Interviewer: What chemical problem does this site pose for a nanobody?

Designer: The target is a type II toxin-antitoxin system MqsA family antitoxin from Bacillota. The site mixes aromatic and aliphatic side chains with acidic ones, so a binder must cover greasy surface while leaving nearby carboxylates with water or hydrogen-bond partners. All structures and binding changes here come from computation, not from measurement.

Interviewer: The target sequence is: MDCFLCKGKLTESTTTYVADLGNIIVIVKNVPCHKCIQCGEESFSGTVVAQLERIVDQLRSTLTEIAVVNYDNRAA

The starting nanobody is: QVQLVESGGGLVQAGGSLRLSCAASGFTLSFYNVAWFRRAPGKEREFVAYIDIDTSDTEYTDSVKGRFTISRDHAKNTVSLQMNSLRPEDTAVYYCAKDRDYDYDDENYWGQGTRVTVSA

Folding the sequences together gives this model.
């Protein structure tokens, strides 16, 4: 699988996902990703996207203004 | 279903502005890198603008730098392209695309897009 824009090779890495959803800021640390060795762009696999969707959905229902979680503690 | 839908196109005079929107339904767009492409009559699709998943990295084709700004709205699940100082050369159908979809050669991959016409 090649980089979306530059078609460079991808390597395995981790990144921090951050989203301001309006009523809550969500921060998910140590999210597995692929990183392009040529341009440095990062992407998530389909499995990771599915897990991020579950994590974010759970956090939307909390009554807090900011949530900081680790992907590994939620990957089940 | 899972869809990206472009909107915000129209007819505008040179020097004017338009704001295009790329709205995702059925999935969370901020998990994907997003790019805008455009296709002028009789030409191939060309890259316009890009925003990565951490929102700090953007790229633009040279002809639009300083005039176009790509941004995300996580709450609305959209990516936008603010187009200022429009020129007749910007006339095209504009398309948004997300990463992990590498079937750019299949015309069915590309939706209808949103048409931008810039009159002199």

Numbering runs sequentially along each chain, without an antibody scheme. Each design is compared with the reference, the best so far, initially this nanobody. How does D99G in CDR3 fare?

Designer: It is predicted to bind worse. The binder's Asp99 rests against Phe4 in a target loop, and with glycine the complex has no reliably predicted arrangement. Losing that contact or loosening CDR3 could be responsible.

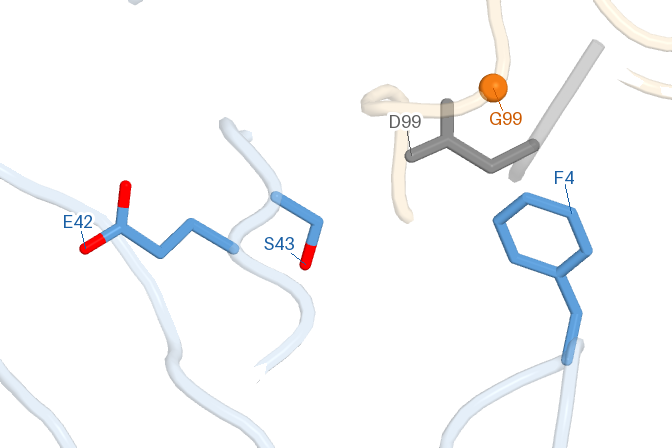
D99G near target Phe4, Glu42 and Ser43, with the old side chain gray, the new orange and target residues blue. Here and below, any dashes link polar atoms that lie close in one sampled model; the text counts only contacts that most of the models share.

Interviewer: What about A35Y in CDR1?

Designer: Predicted affinity is about the same, so alanine stays. Ala35 touches target Phe4, while tyrosine also reaches Leu5 and hydrogen-bonds to Glu41. However, the binder's Tyr50 loses its packing against Phe4 and Glu41, so gains and losses may cancel.

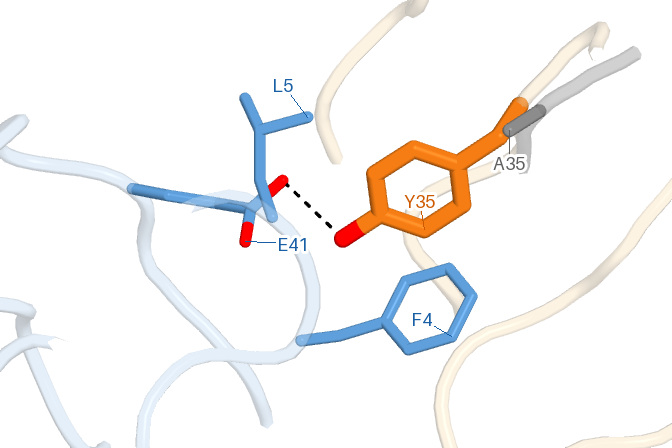
A35Y with target Phe4, Leu5 and Glu41.

Interviewer: And F27H, in the same loop?

Designer: This replacement is expected to help, and the design becomes the reference. Phe27 has no lasting target contact, whereas histidine grazes the target's Glu53 and Asp57. A polar ring may suit those acidic neighbours better. CDR2 contacts shift too: binder Ile53 trades target Glu42 for Tyr17, binder Glu59 meets Leu5, and binder Asp54 no longer sits near the like charge of Glu42.

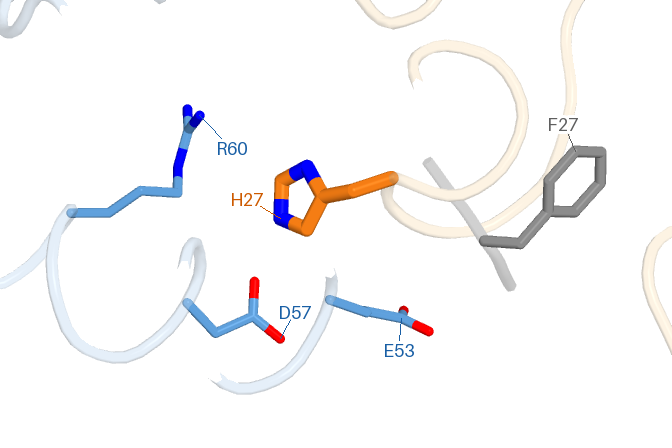
F27H with target Glu53, Asp57 and Arg60, the old binder laid onto the new pose.

Interviewer: What does D99G do with His27 in place?

Designer: It is predicted to weaken binding greatly. The binder again gives up the side chain that lies against target Phe4, and it cannot be placed on the target with confidence. Asp99 stays.

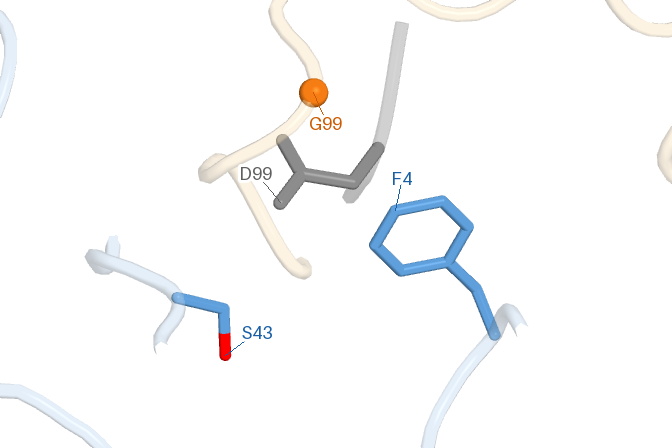
D99G beside target Phe4 and Ser43.

Interviewer: How about S30G in CDR1?

Designer: Predicted affinity is higher, and Gly30 joins His27 in the reference. In this background, serine and glycine both only brush target Tyr17. The difference appears nearby, where binder Thr28 gains side-chain and backbone hydrogen bonds to target Glu53. Glycine allows more backbone angles, which may let the loop settle against the target's helix.

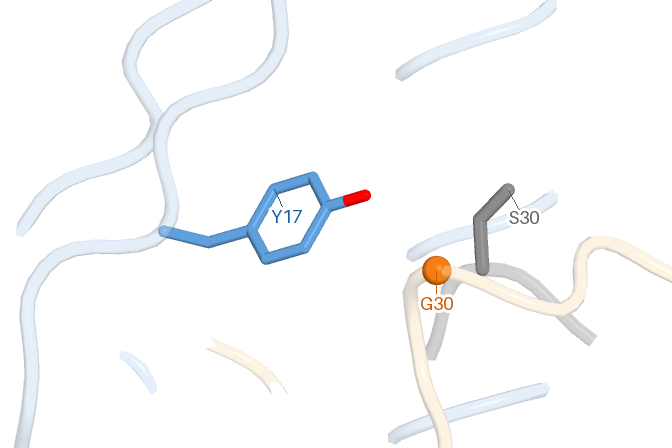
S30G beside target Tyr17.

Interviewer: What happens with Y50R in CDR2?

Designer: That design is predicted to bind far worse. Tyr50 lies against target Phe4, Leu5 and Glu41 and hydrogen-bonds to that glutamate, while arginine yields no dependable binding geometry. A positive charge might look attractive beside Glu41, but arginine probably cannot replace a ring that covers hydrophobic residues while presenting a hydroxyl.

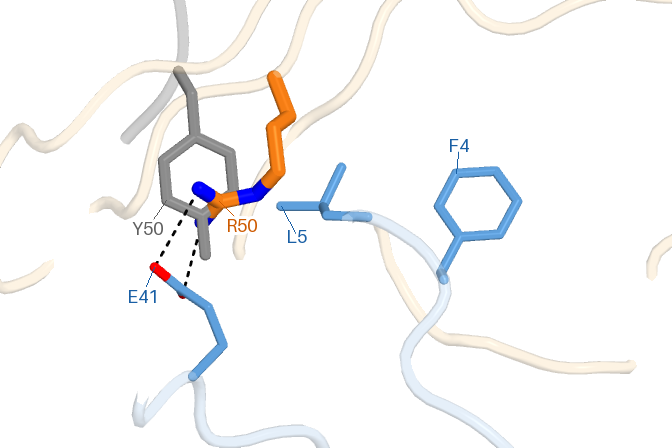
Y50R with target Phe4, Leu5 and Glu41.

Interviewer: And T55G, also in CDR2?

Designer: It is predicted to strengthen binding and is carried forward. Neither residue keeps contact with the target, so the effect is presumably indirect, perhaps an easier turn in the loop. The binder's Gly30 backbone gains a hydrogen bond to target Tyr17, and binder Ile53 moves from Glu42 to that same ring, although binder Thr28 loses its bonds to Glu53.

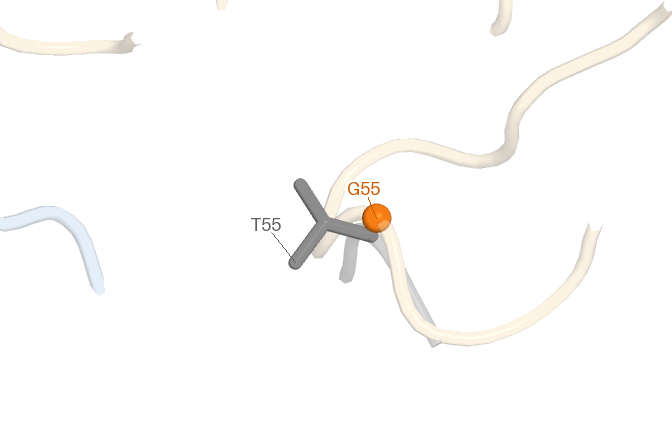
T55G, with no target residue close enough to be drawn.

Interviewer: What does K98S in CDR3 do?

Designer: It is expected to hurt, so lysine stays. Both residues make only marginal contact with target Phe4. Other CDR3 contacts appear, including a salt bridge from binder Arg100 to target Asp2 and a hydrogen bond from binder Asp101 to the target's Gly46 backbone. Meanwhile, binder Phe31 loses target Val56, and binder Ala75 loses its backbone bond to target Asp20. The new polar contacts apparently do not repay those losses.

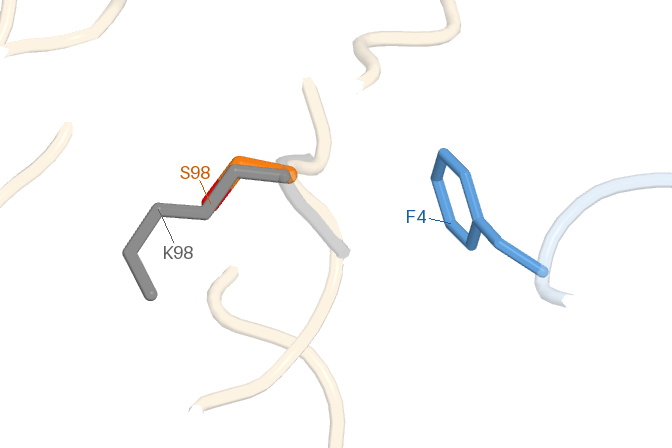
K98S beside target Phe4.

Interviewer: How does D57P in CDR2 compare?

Designer: Predicted binding is essentially unchanged, and the reference stands. The binder's Asp57 lies against target Glu41, acid beside acid, while proline hardly reaches it. Binder Thr28 regains its bonds to target Glu53, but the backbone bond between binder Ala75 and target Asp20 goes, so this may be an even trade.

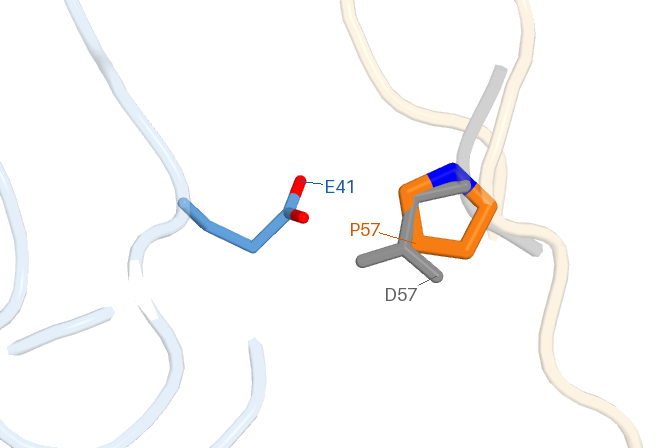
D57P beside target Glu41.

Interviewer: What about A97Y, at the base of CDR3?

Designer: Predicted affinity is lower, and alanine is retained. Tyrosine turns a glancing contact with target Phe4 into fuller packing, and the binder's Tyr102 and Asp103 gain contacts with target Leu10 and Thr47, respectively. These added contacts do not explain the result.

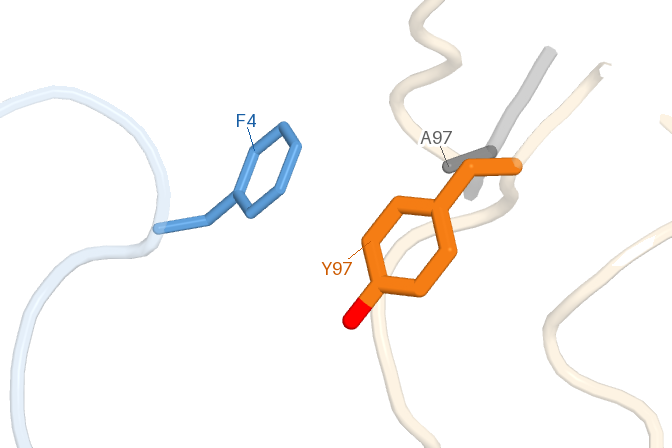
A97Y beside target Phe4.

Interviewer: And F31W in CDR1?

Designer: The design is predicted to bind worse. Phe31 sits in a hydrophobic patch formed by the target's strand residue Tyr17 and helix residues Val49, Leu52 and Val56, with Glu53 alongside. Tryptophan touches the same residues, but the binder's Gly30 backbone loses its hydrogen bond to Tyr17. The larger ring may displace the loop without reaching anything new.

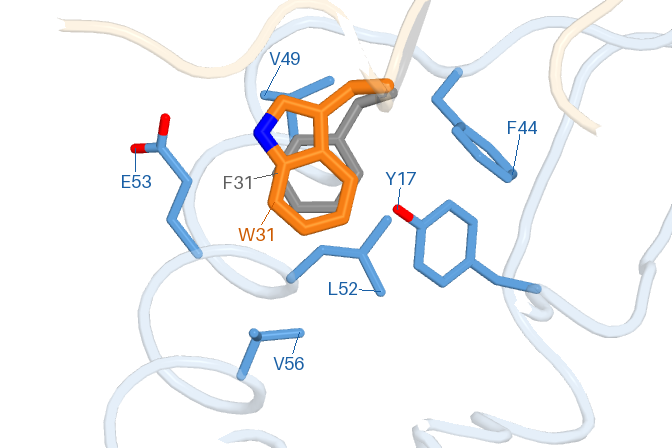
F31W with target Tyr17, Val49, Leu52, Glu53 and Val56.

Interviewer: What comes of R100Q in CDR3?

Designer: This design is predicted to bind better and becomes the reference. Arg100 hydrogen-bonds to target His34 and Ser43 and leans on His34 and Phe44. Glutamine keeps the Phe44 packing and hydrogen-bonds to that residue's backbone, which may suit a shorter, neutral amide. Binder Thr28 also recovers its bonds to target Glu53, so the benefit need not be purely local.

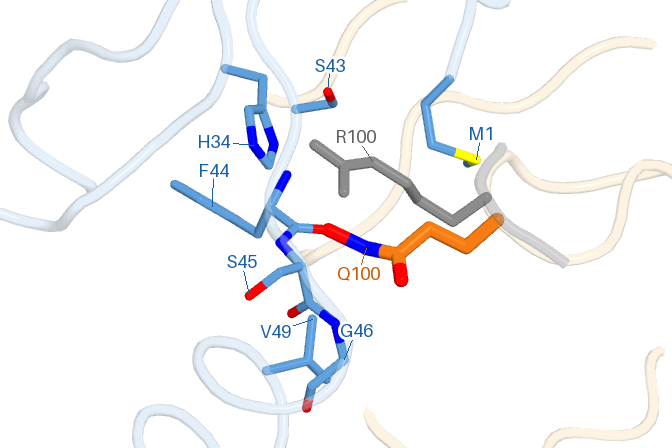
R100Q with target residues including His34, Ser43 and Phe44.

Interviewer: How does F31D fare?

Designer: Predicted affinity is far lower. Phenylalanine's contacts with target Tyr17 and the helix give way to a complex too uncertain to describe. Aspartate would put a short, charged group on a hydrophobic patch beside target Glu53, probably costing packing and adding repulsion.

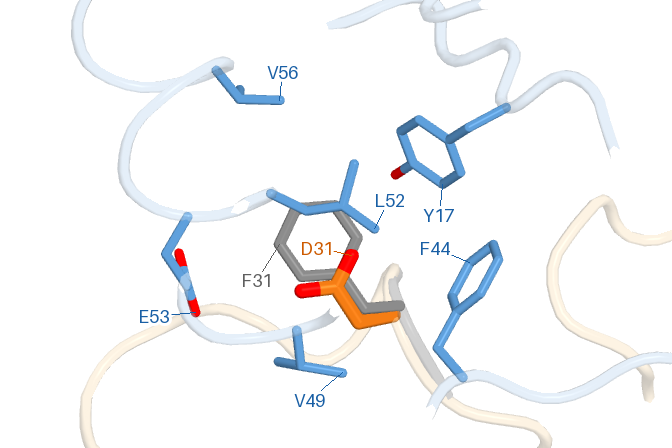
F31D laid onto the earlier design's pose, with target Tyr17, Val49, Leu52, Glu53 and Val56.

Interviewer: And N33S in CDR1?

Designer: It is expected to hurt a great deal. Asn33 touches target Phe4 and hydrogen-bonds to the backbone of Glu42, in a strand. Serine keeps the Phe4 contact but loses the bond, probably because it is too short. The bonds from binder Thr28 to target Glu53 also disappear.

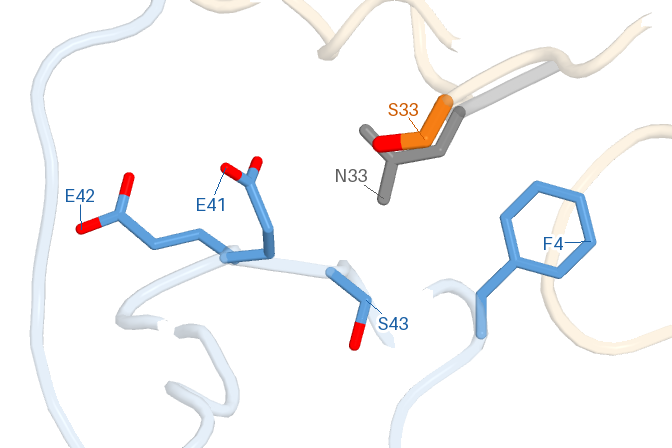
N33S with target Phe4, Glu41, Glu42 and Ser43.

Interviewer: What does A35W do?

Designer: It is predicted to weaken binding sharply. Tryptophan reaches target Leu5 as well as the Phe4 that alanine touches, but the binder's Asn33 and Tyr50 both lose Phe4. Size alone is an incomplete explanation, since tyrosine is tolerated here in the starting design. Tryptophan may crowd its neighbours more, and it lacks tyrosine's hydrogen bond to target Glu41.

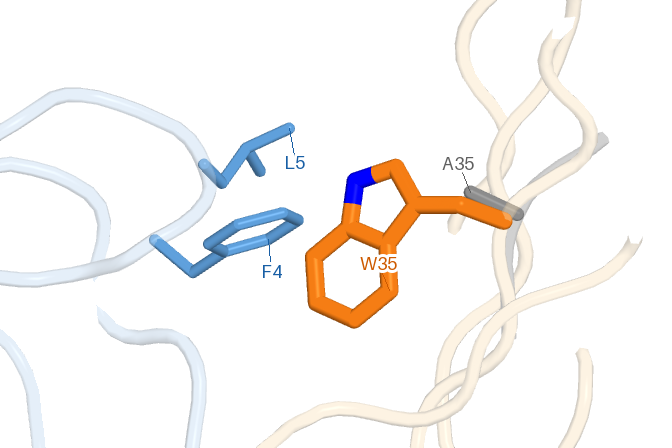
A35W beside target Phe4 and Leu5.

Interviewer: How about T28H in CDR1?

Designer: That design is predicted to bind worse. Thr28 holds target Glu53 through both its hydroxyl and its backbone, whereas histidine only skims Glu53, Val56 and Arg60. Binder His27 picks up a hydrogen bond to Glu53, but that seems an inadequate substitute.

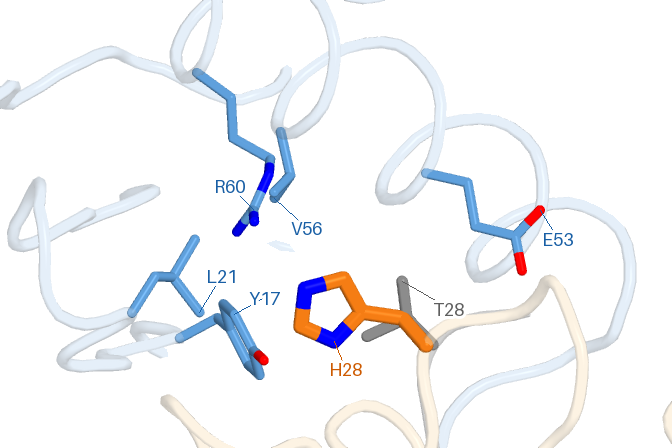
T28H with target residues including Glu53, Val56 and Arg60.

Interviewer: What does D99G do in the reference that carries Gln100?

Designer: Predicted affinity is much lower. Aspartate's packing against target Phe4 dwindles to a faint touch, and binder Thr28 loses its bonds to target Glu53. A change reaching another loop suggests that Asp99 helps set how the whole binder sits.

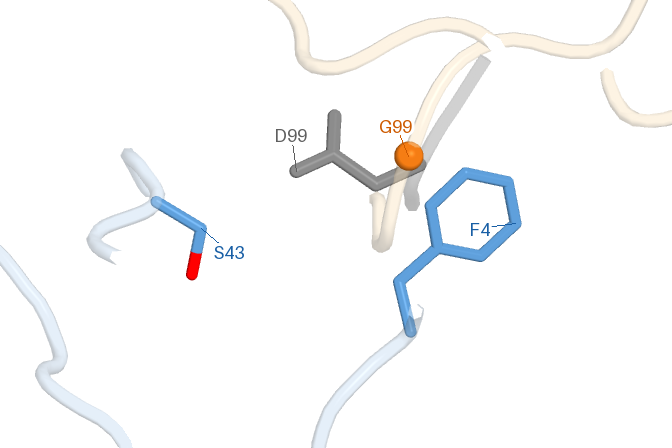
D99G with target Phe4 and Ser43.

Interviewer: And K98F?

Designer: It is expected to hurt severely. Phenylalanine, like lysine, scarcely meets target Phe4, yet binder Asn33 loses its contact with that ring and binder Thr28 its bonds to target Glu53. With serine also unfavorable here, lysine may be supporting the shape of the binding loops.

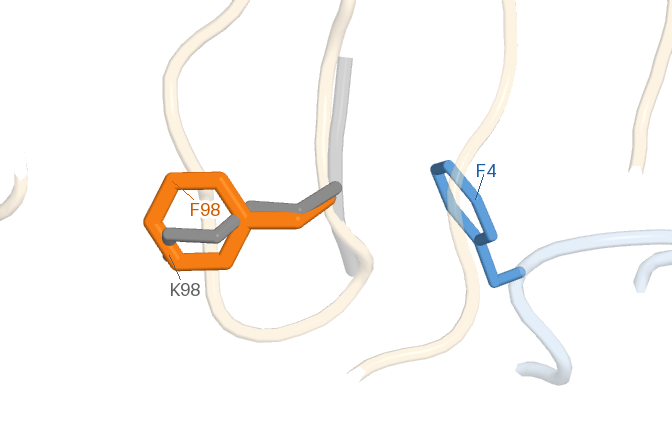
K98F beside target Phe4.

Interviewer: Which design ranks highest overall?

Designer: The one carrying F27H+S30G+T55G+R100Q. It is predicted to bind far better than the start, and its interface is modelled with confidence. Its sequence is: QVQLVESGGGLVQAGGSLRLSCAASGHTLGFYNVAWFRRAPGKEREFVAYIDIDGSDTEYTDSVKGRFTISRDHAKNTVSLQMNSLRPEDTAVYYCAKDQDYDYDDENYWGQGTRVTVSA

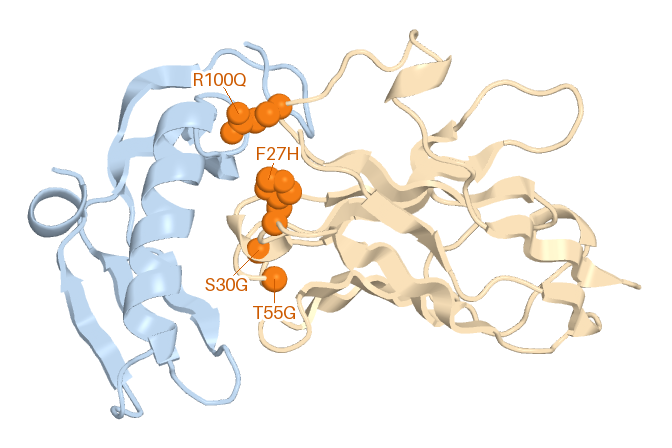
The whole final complex, target pale blue and binder pale orange, with side chains that differ from the start as orange spheres.

Interviewer: So what does this target want from a binder?

Designer: The predictions favor covering two hydrophobic areas, with hydrogen bonds at their edges. The patch between the target's Tyr17 and its helix prefers phenylalanine at binder position 31, with Thr28 nearby to hold target Glu53. Around target Phe4 and Leu5, the favored binder residues are Tyr50, offering a ring and a hydroxyl, and Asp99, with alanine sufficient at 35. Neutral amides at binder positions 33 and 100 bond to the target backbone at Glu42 and Phe44.

Binder positions with little direct contact matter too: the predictions favor histidine at 27, glycine at 30 and 55, alanine at 97 and lysine at 98. They argue against aspartate at 31, arginine at 50, tryptophan at 31 or 35, histidine at 28, serine at 33 and glycine at 99. Extra contacts alone do not ensure higher predicted affinity, particularly when they come at the expense of existing packing and hydrogen bonds.